Side-chain swaps in a nanobody against a DUF4440 domain-containing protein from Kurthia

Target, the Kurthia DUF4440 domain-containing protein (possibly a single domain of it): MMQIYDLEMRLQDYVYDEFDQMMDEDFIEFGTIGTQYTKQDQLNAIGKESPPTERFFRVEDYEERFVDESVILVTYKTTNILTKQQALRSSIWRKKEKDWKLFFHQGTLIK

Starting nanobody, numbered sequentially along the chain: DVQLQASGGGSVQAGGSLRLSCVASQNLLDFLSIGWYRQVPGSQRERVALIIRGRIRYAGSVEGRFTISRDNAKNSIYLQMNNLKPEDSAVYYCRAVGTGDYWGQGTQVTVSS

Computed backbone of the complex, before any changes:
């Protein structure tokens, strides 16, 4: 049973309030050229007035690996439907109280 | 330390076109989002067009008329503005958001009826 698949897929919607609720306060992301982005960086980039975008990634090879009862490593491959660019992606989700929070994300482009 | 230099504004008659350019002092891949905003004196800046992780969004008032694009090799962001209307008259600013929030100095667009 994939416990957080729907949550991980909702990241593609780029909805401010959803990101704010799903991201851990300590969330970080590594950018393609080595810049580290925080939760606030992501929220600033999205902007509060933005409507949901259409999902444009096709997802393959989705796996969840429990590191322990409260920490899941997620890995998958995405293909951008428009550009055909592929990436391998990883996320770490951490359970806080009753909610899973996104703690880490990185996408690595497949060349 | 990030610098954004906007240019390409000018005066044009209604129905005309202009192309705005914005050159960044660093690689555009260093940003989570890049976009164009505009401001009429006495009003807040409004978002006109945004690129966020390859997705493009437009304000409803410009959709179908304006096209945002970028050239990563030239660290440049563009706004092609077609079928311009007098209400498009404003100072246009490019913006880049990453670990910081950076704005260009603006370029004036004036559309006469």

Every structure and effect described here came from comparing computed models of the complex, and none was measured.

1. The first variant swapped arginine 57 to tryptophan in the binder's CDR2. Arg57 had rested against target Pro51 and Thr53 and hydrogen-bonded to the Pro51 backbone. Predicted affinity was much higher, and this became the best design so far. Trp57 lay against target Pro52 and bonded to the backbone of Ser50. A broad, rigid ring probably suited this proline-containing stretch better than a flexible charged chain.

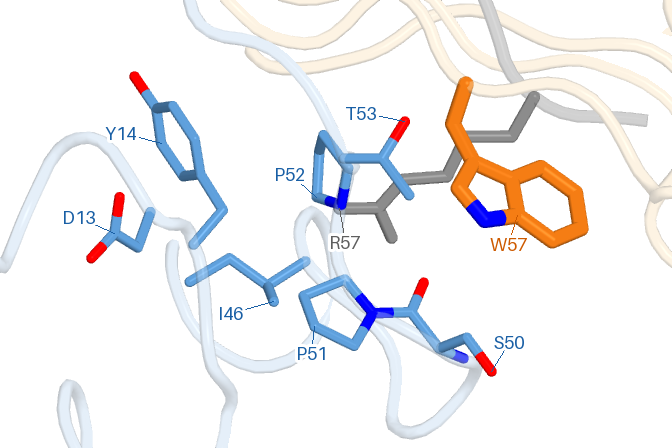
Arginine 57 to tryptophan near target Ser50, Pro51, Pro52 and Thr53, with the old side chain gray, the new one orange and target residues blue. Only one of the repeated predictions is pictured each time, with dashes for its possible hydrogen bonds; only those that persist from model to model count as bonds in the text.

2. Three swaps came together: leucine 32 to valine, arginine 53 to tyrosine and glycine 54 to leucine. Leu32 had touched target Tyr37, Asp41, Gln42 and Ala45, Arg53 had formed a salt bridge with target Glu29, and Gly54 had grazed target Phe56, Phe57 and Asn80. The modelled interface deteriorated, so the set was dropped. Val32 reached only Tyr37 and Ala45, and Tyr53 replaced the salt bridge with a hydrogen bond. Those losses may have outweighed the new packing of Leu54 against Phe57 and Asn80.

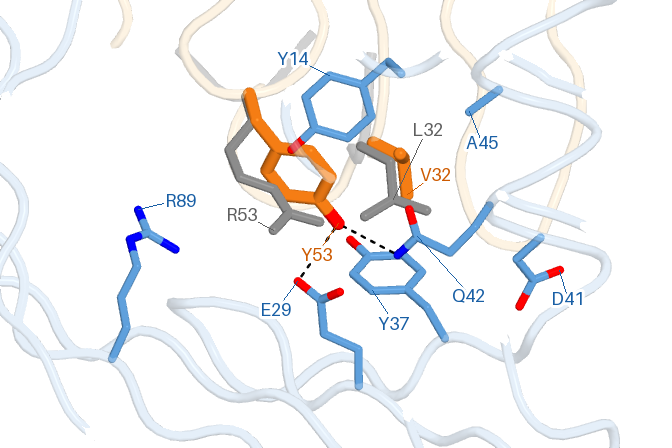
Arginine 53 to tyrosine and leucine 32 to valine, with target Tyr14, Glu29, Tyr37 and Gln42.

3. Leucine 32 to isoleucine altered the CDR1 residue lying against target Tyr37, Asp41, Gln42 and Ala45. The swap was predicted to be neutral and was not kept. Ile32 met the same partners, suggesting that this patch accepted either branching pattern in a hydrophobic side chain of this size.

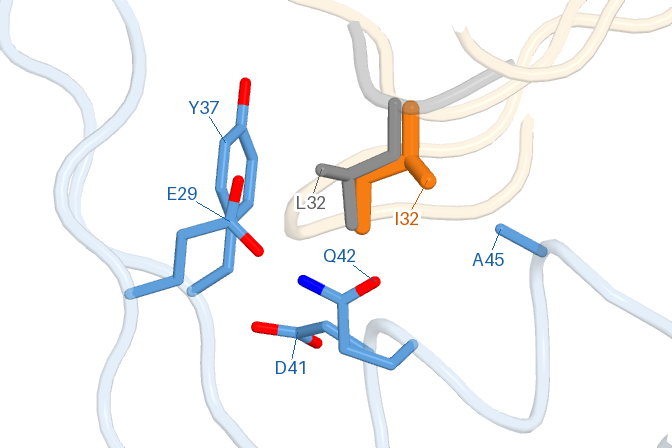
Leucine 32 to isoleucine beside target Tyr37, Asp41, Gln42 and Ala45.

4. Glycine 54 to alanine added a methyl group where the binder had only brushed target Phe56, Phe57 and Asn80. Predicted affinity was about the same, and glycine stayed. Ala54 touched Phe57 and made a main-chain hydrogen bond with Phe56, but these additions apparently counted for little on their own.

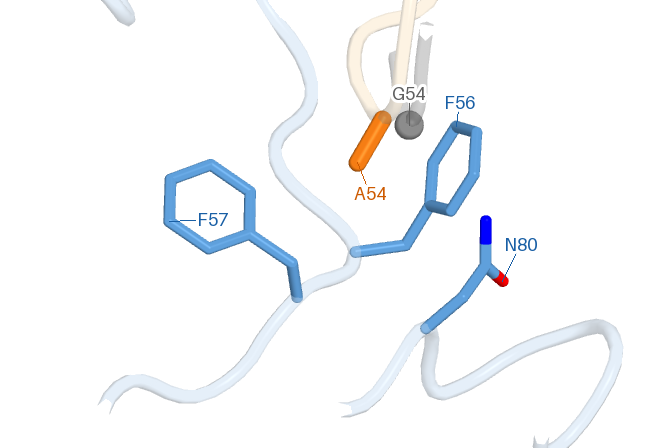
Glycine 54 to alanine near target Phe56, Phe57 and Asn80.

5. Leucine 32 to aspartate put a charge at the position contacting target Tyr37, Asp41, Gln42 and Ala45. The variant was predicted to bind far more weakly and was discarded. Its placement on the target was too uncertain for new contacts to be assigned. A plausible cause was the cost of burying a carboxylate against an aromatic ring and near the target's own Asp41.

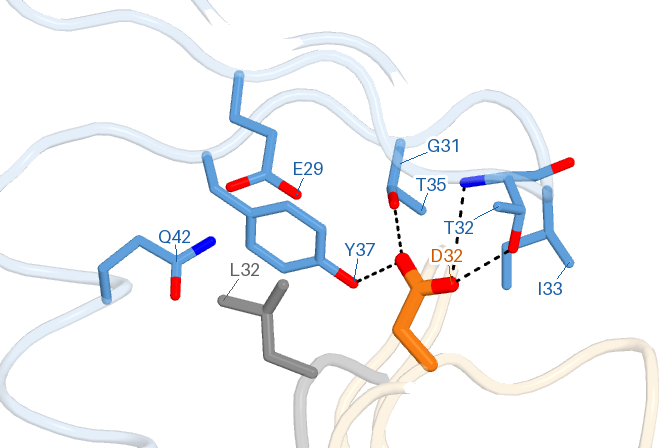
Leucine 32 to aspartate, with target Glu29, Ile33, Tyr37 and Gln42.

6. This variant combined leucine 29 to aspartate, aspartate 30 to glutamate and tryptophan 57 to arginine. Leu29 and Asp30 had touched target Ile33, Asp30 had also bonded to target Thr35 and Tyr37, and Trp57 had covered target Pro52. Together the swaps were predicted to diminish binding greatly, and none was retained. Asp29 made only glancing contact, Glu30 lacked the Thr35 bond, and Arg57 left Pro52 for neighbouring residues. Undoing the first swap probably explained much of the drop, despite the arginine's hydrogen bonds to the target backbone.

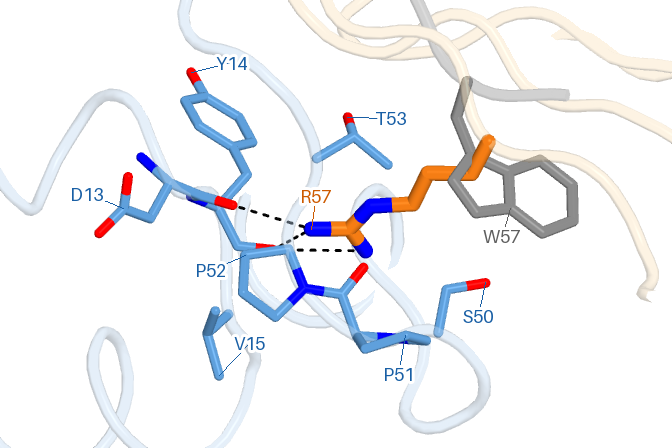
Tryptophan 57 to arginine among target Asp13, Tyr14, Ser50, Pro51 and Pro52.

7. Arginine 53 to tyrosine was next tried alone. Arg53 had paired with target Glu29, bonded to Tyr14 and touched Phe57, while sitting near the like charge of target Arg89. Predicted affinity was lower, so arginine remained. Tyr53 lay against target Tyr14 and Gln42 and hydrogen-bonded to the latter. The Glu29 salt bridge seemed to be worth more than those contacts and any relief from repulsion.

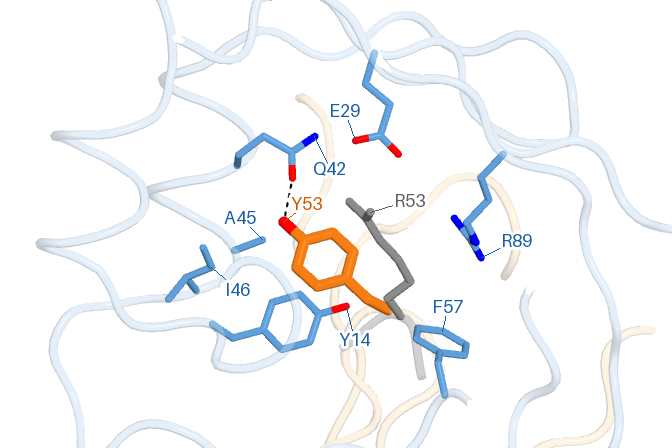
Arginine 53 to tyrosine, with target Tyr14, Glu29, Gln42 and Arg89.

8. Aspartate 30 to arginine was combined with leucine 32 to isoleucine and glycine 54 to alanine. Asp30 had contacted target Ile33, Thr35 and Tyr37, Leu32 had occupied the patch around target Ala45, and Gly54 had skimmed target Phe56 and Phe57. The modelled interface improved, and all three were carried forward. Arg30 leaned on Thr35 instead of hydrogen-bonding to it, Ile32 kept the leucine's partners, and Ala54 again bonded to the Phe56 backbone. As the latter two swaps had been neutral singly, Arg30 was the likeliest contributor, although a joint effect remained possible.

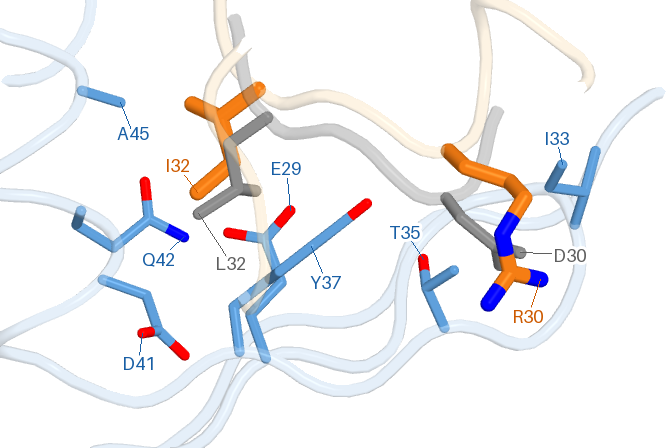
Leucine 32 to isoleucine and aspartate 30 to arginine near target Ile33, Thr35, Tyr37 and Ala45.

9. Isoleucine 56 to leucine changed a CDR2 residue resting on target Phe56. The modelled interface was about as good as before, and isoleucine was left in place. Leu56 met the same ring, which appeared indifferent to the choice between these isomers.

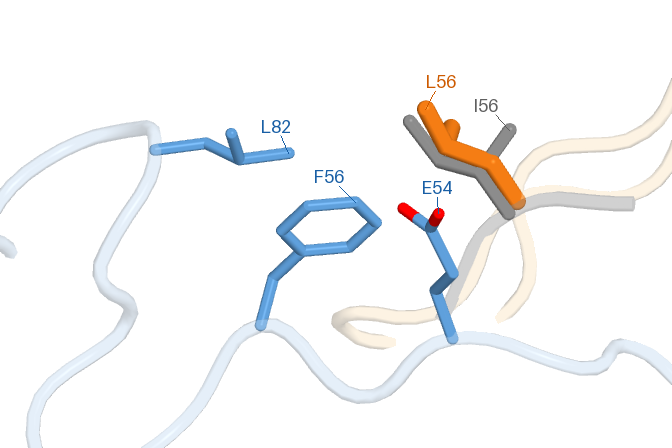
Isoleucine 56 to leucine beside target Glu54, Phe56 and Leu82.

10. Arginine 30 to asparagine, isoleucine 52 to phenylalanine and arginine 55 to histidine were made at once. Arg30 had lain on target Ile33 and Thr35, and Ile52 on target Tyr14 and Ile46. Binder Arg55 had paired with target Asp13 and bonded to the backbone at target Gln12, Pro52 and Glu54. The combination was predicted to be strongly deleterious and was set aside. Asn30 gained a bond to Thr35 and Phe52 reached target Ala45, but His55 made none of the arginine's polar contacts. Binder Ala54 and Ile56 also lost interactions with target Phe56, hinting at a displaced CDR2, though no single swap could be blamed.

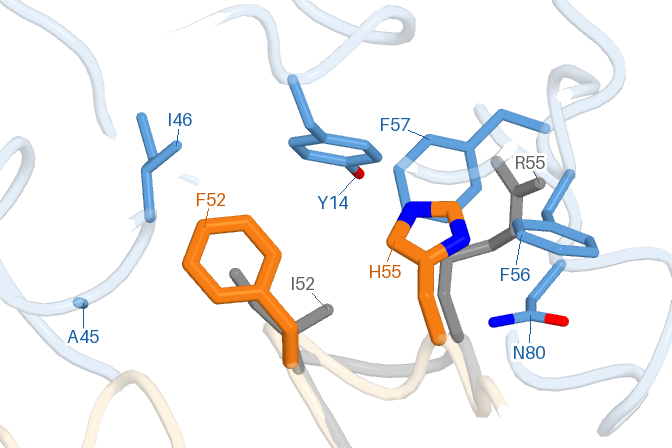
Arginine 55 to histidine and isoleucine 52 to phenylalanine near target Tyr14, Ile46 and Phe56, with the old binder superimposed on the new pose.

11. Leucine 29 to aspartate was paired with isoleucine 52 to leucine. Leu29 had touched target Ile33, and Ile52 target Tyr14 and Ile46. The pair was predicted to boost binding, giving a new best design so far. Both positions kept those partners, Asp29 added a hydrogen bond to target Gln85, and binder Ile56 reached target Leu82. The added contacts or a better fit of leucine could have been responsible.

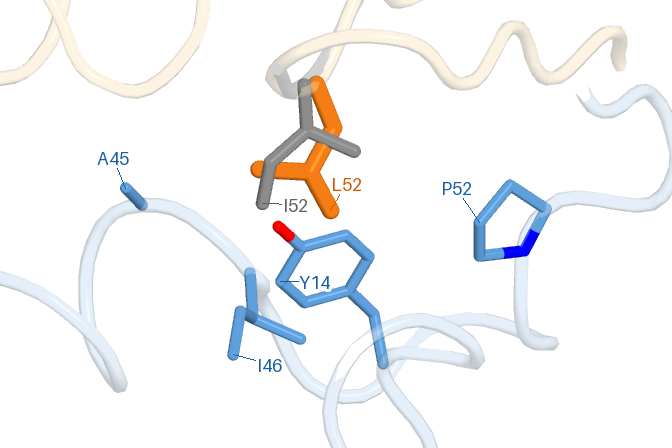
Isoleucine 52 to leucine, with target Tyr14, Ala45, Ile46 and Pro52.

12. Tryptophan 57 to tyrosine exchanged the ring that had covered target Pro52 and bonded to target Ser50. Predicted affinity was far lower, and tryptophan stayed. Tyr57 settled against target Ser50, Pro51 and Thr53, much as arginine had, while binder Arg47 in the framework lost its salt bridge to target Glu49. Being aromatic was apparently not enough, and the larger indole may have been needed to engage Pro52.

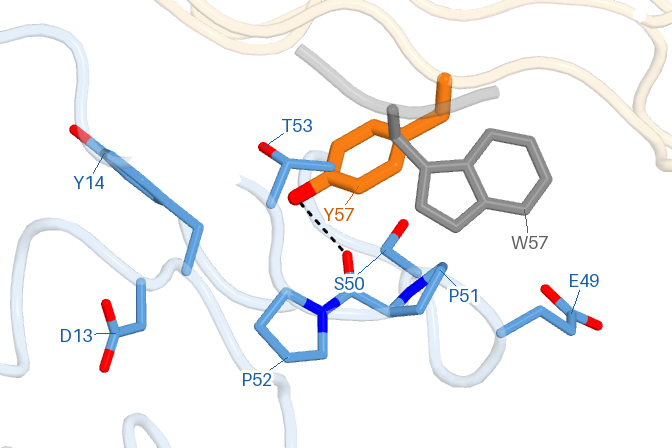
Tryptophan 57 to tyrosine near target Glu49, Ser50, Pro51 and Pro52.

13. Serine 33 to threonine came with leucine 50 to asparagine. Ser33 had touched target Ala45 and bonded to its backbone, while Leu50 had only just reached target Ala45 and Ile46. The modelled interface deteriorated sharply, and neither swap was kept. Thr33 preserved the serine's contacts, Asn50 had no consistent partner, and binder Arg47 and Arg53 lost bonds to target Ile46 and Gln42, respectively. Contacts at the swapped positions did not explain so large a drop, which may have arisen through their neighbours.

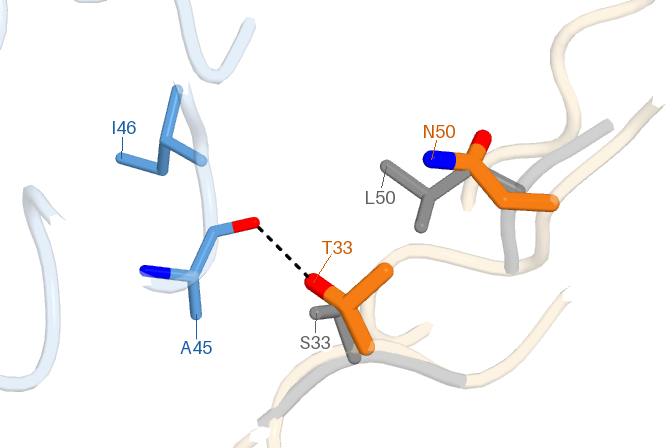
Serine 33 to threonine and leucine 50 to asparagine beside target Ala45 and Ile46.

14. Leucine 52 to tryptophan enlarged the side chain lying against target Tyr14 and Ile46. This variant was predicted to bind much more weakly and was dropped. Trp52 had the same partners, but binder Arg53 lost its packing on Tyr14, binder Arg55 left target Phe57, and binder Trp57 lost a bond to target Ser50. The bulky ring probably pushed the surrounding loop out of position.

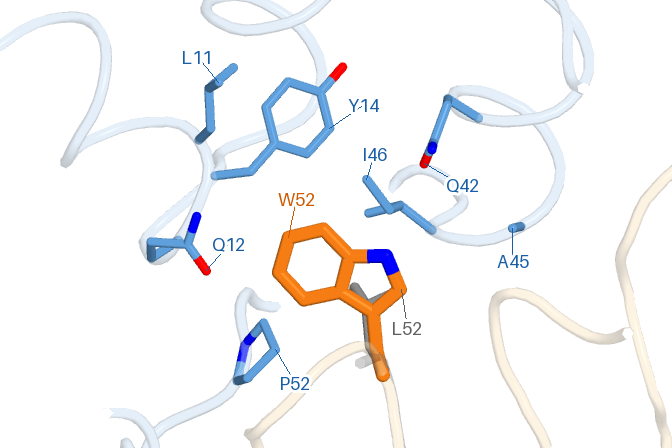
Leucine 52 to tryptophan among target Tyr14, Gln42, Ala45 and Ile46.

15. Aspartate 29 to methionine replaced the residue that had touched target Ile33 and bonded to target Gln85. The change was predicted to be neutral, so aspartate remained. Met29 kept only the Ile33 contact. The Gln85 bond therefore seemed dispensable, an indirect hint that Leu52 had mattered in variant 11.

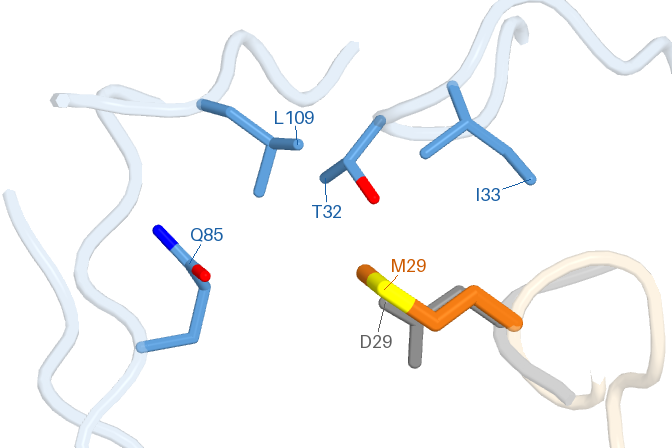
Aspartate 29 to methionine near target Ile33 and Gln85.

16. Arginine 55 to threonine shortened a CDR2 side chain. Binder Arg55 had held a salt bridge with target Asp13 and bonds to the target backbone at Gln12, Pro52 and Glu54, while lying against the target's own Arg55. The variant was predicted to bind more tightly and became the best design so far. Thr55 gave up those bonds but still touched target Tyr14, Pro52 and Arg55, and binder Arg95 gained a bond to target Asn44. A compact, uncharged residue may have helped by removing repulsion between the arginines and the cost of immobilising a long side chain.

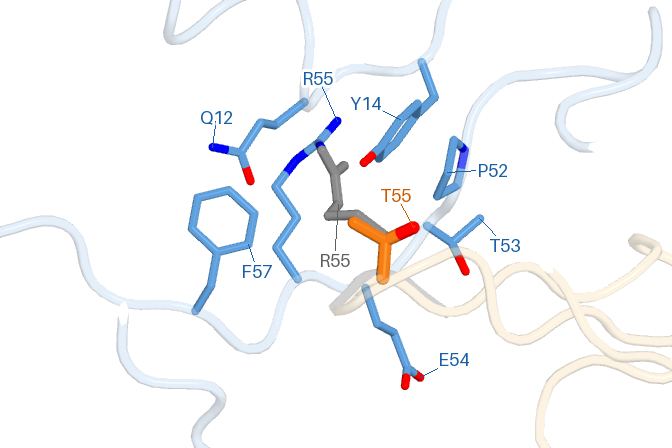
Arginine 55 to threonine, with target Gln12, Tyr14, Pro52 and Arg55.

17. Aspartate 29 to serine was joined by leucine 52 to phenylalanine. Asp29 had contacted target Ile33 and Gln85, and Leu52 target Tyr14 and Ile46. The pair was predicted to diminish binding severely and was not adopted. Ser29 hardly reached the target, and Phe52 extended to target Ala45, whose backbone lost its bond from binder Ser33. Crowding at position 52 would fit the tryptophan result, although the serine may have contributed.

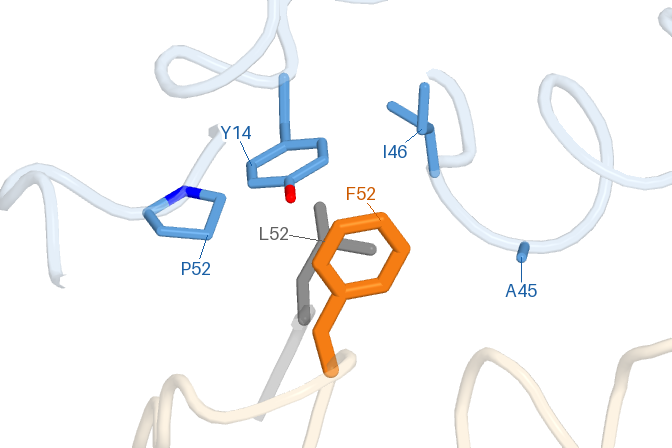
Leucine 52 to phenylalanine beside target Tyr14, Ala45 and Ile46.

18. This variant carried arginine 30 to glutamate, isoleucine 32 to leucine and threonine 55 to arginine. Arg30 had rested on target Ile33 and Thr35, Ile32 on the patch around target Tyr37, and Thr55 on target Tyr14, Pro52 and Arg55. Predicted affinity was much lower, leaving the best design so far unchanged. Glu30 lost Thr35, Leu32 kept the same partners, and binder Arg55 regained its polar bonds along with its like-charged neighbour. Binder Ile56 also lost main-chain bonds to target Thr53 and Glu54. Positions 30 and 55 were the likelier causes, since leucine and isoleucine had been interchangeable at 32.

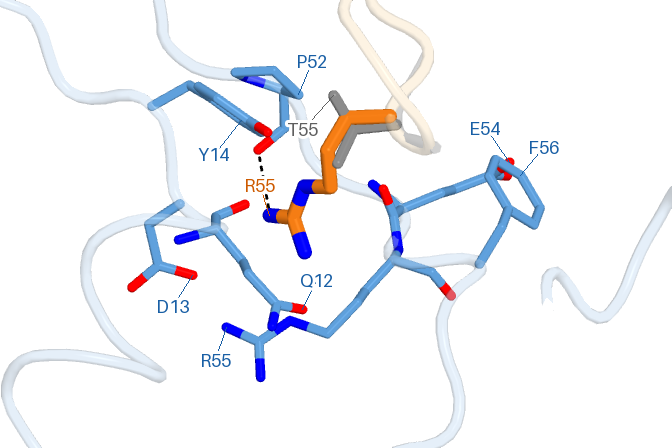
Threonine 55 to arginine near target Gln12, Asp13, Glu54 and Arg55.

19. Isoleucine 32 to lysine, leucine 52 to tryptophan and tryptophan 57 to serine were introduced together. Ile32 had touched target Tyr37, Asp41, Gln42 and Ala45, Leu52 target Tyr14 and Ile46, and Trp57 target Glu49, Ser50 and Pro52. The set was predicted to be highly deleterious and was discarded. Lys32 formed a salt bridge with target Glu29, Trp52 left Tyr14 and reached target Leu11 and Phe19, and Ser57 made only a bond to the Pro52 backbone. Earlier single swaps suggested that both the bulk at 52 and the missing indole at 57 were costly, while the lysine's share was unknown.

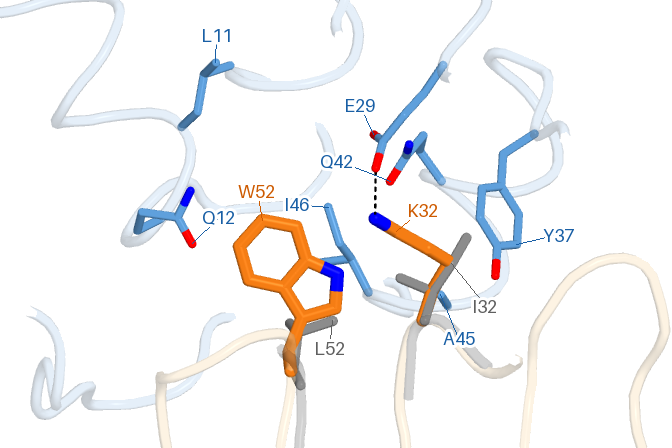
Leucine 52 to tryptophan and isoleucine 32 to lysine, with target Leu11, Glu29, Tyr37 and Ile46.

The best design overall was variant 16, with a confidently modelled interface and much higher predicted affinity than the starting nanobody. It carried Asp29, Arg30, Ile32, Leu52, Ala54, Thr55 and Trp57.

Final sequence: DVQLQASGGGSVQAGGSLRLSCVASQNLDRFISIGWYRQVPGSQRERVALILRATIWYAGSVEGRFTISRDNAKNSIYLQMNNLKPEDSAVYYCRAVGTGDYWGQGTQVTVSS

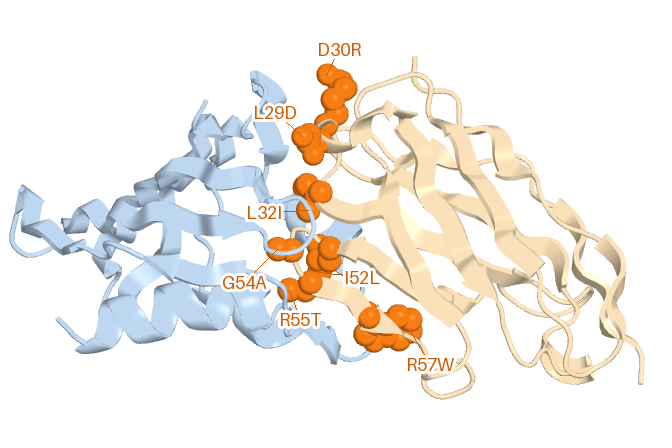
The whole final complex, with the target pale blue, the binder pale orange and side chains that differ from the start as orange spheres.

The predictions favored a binder that held this target mainly through CDR2, supported by CDR1. The clearest preference was for tryptophan at binder position 57, against target Ser50 and Pro52. Position 52 called for a medium aliphatic residue such as leucine against target Tyr14 and Ile46, and position 53 for arginine paired with target Glu29. At 55, beside the target's Arg55, small uncharged threonine was preferred to arginine despite its sparser bonding.

In CDR1, the models favored leucine or isoleucine at 32 for the patch around target Tyr37 and Ala45 and, less certainly, arginine at 30. Position 29 accepted aspartate or methionine, while in CDR2 position 54 accepted glycine or alanine and 56 isoleucine or leucine. Framework Arg47 met target Glu49, and CDR3 met target Gln36, Asn44 and Ala45, but these binder residues were never varied.

The predictions argued against aromatic bulk at binder position 52, aspartate at 32, tyrosine at 53 and replacing Trp57, even with tyrosine. Glutamate at 30, histidine at 55 and the changes to Ser33 and Leu50 also deserved caution, although they appeared only in combinations.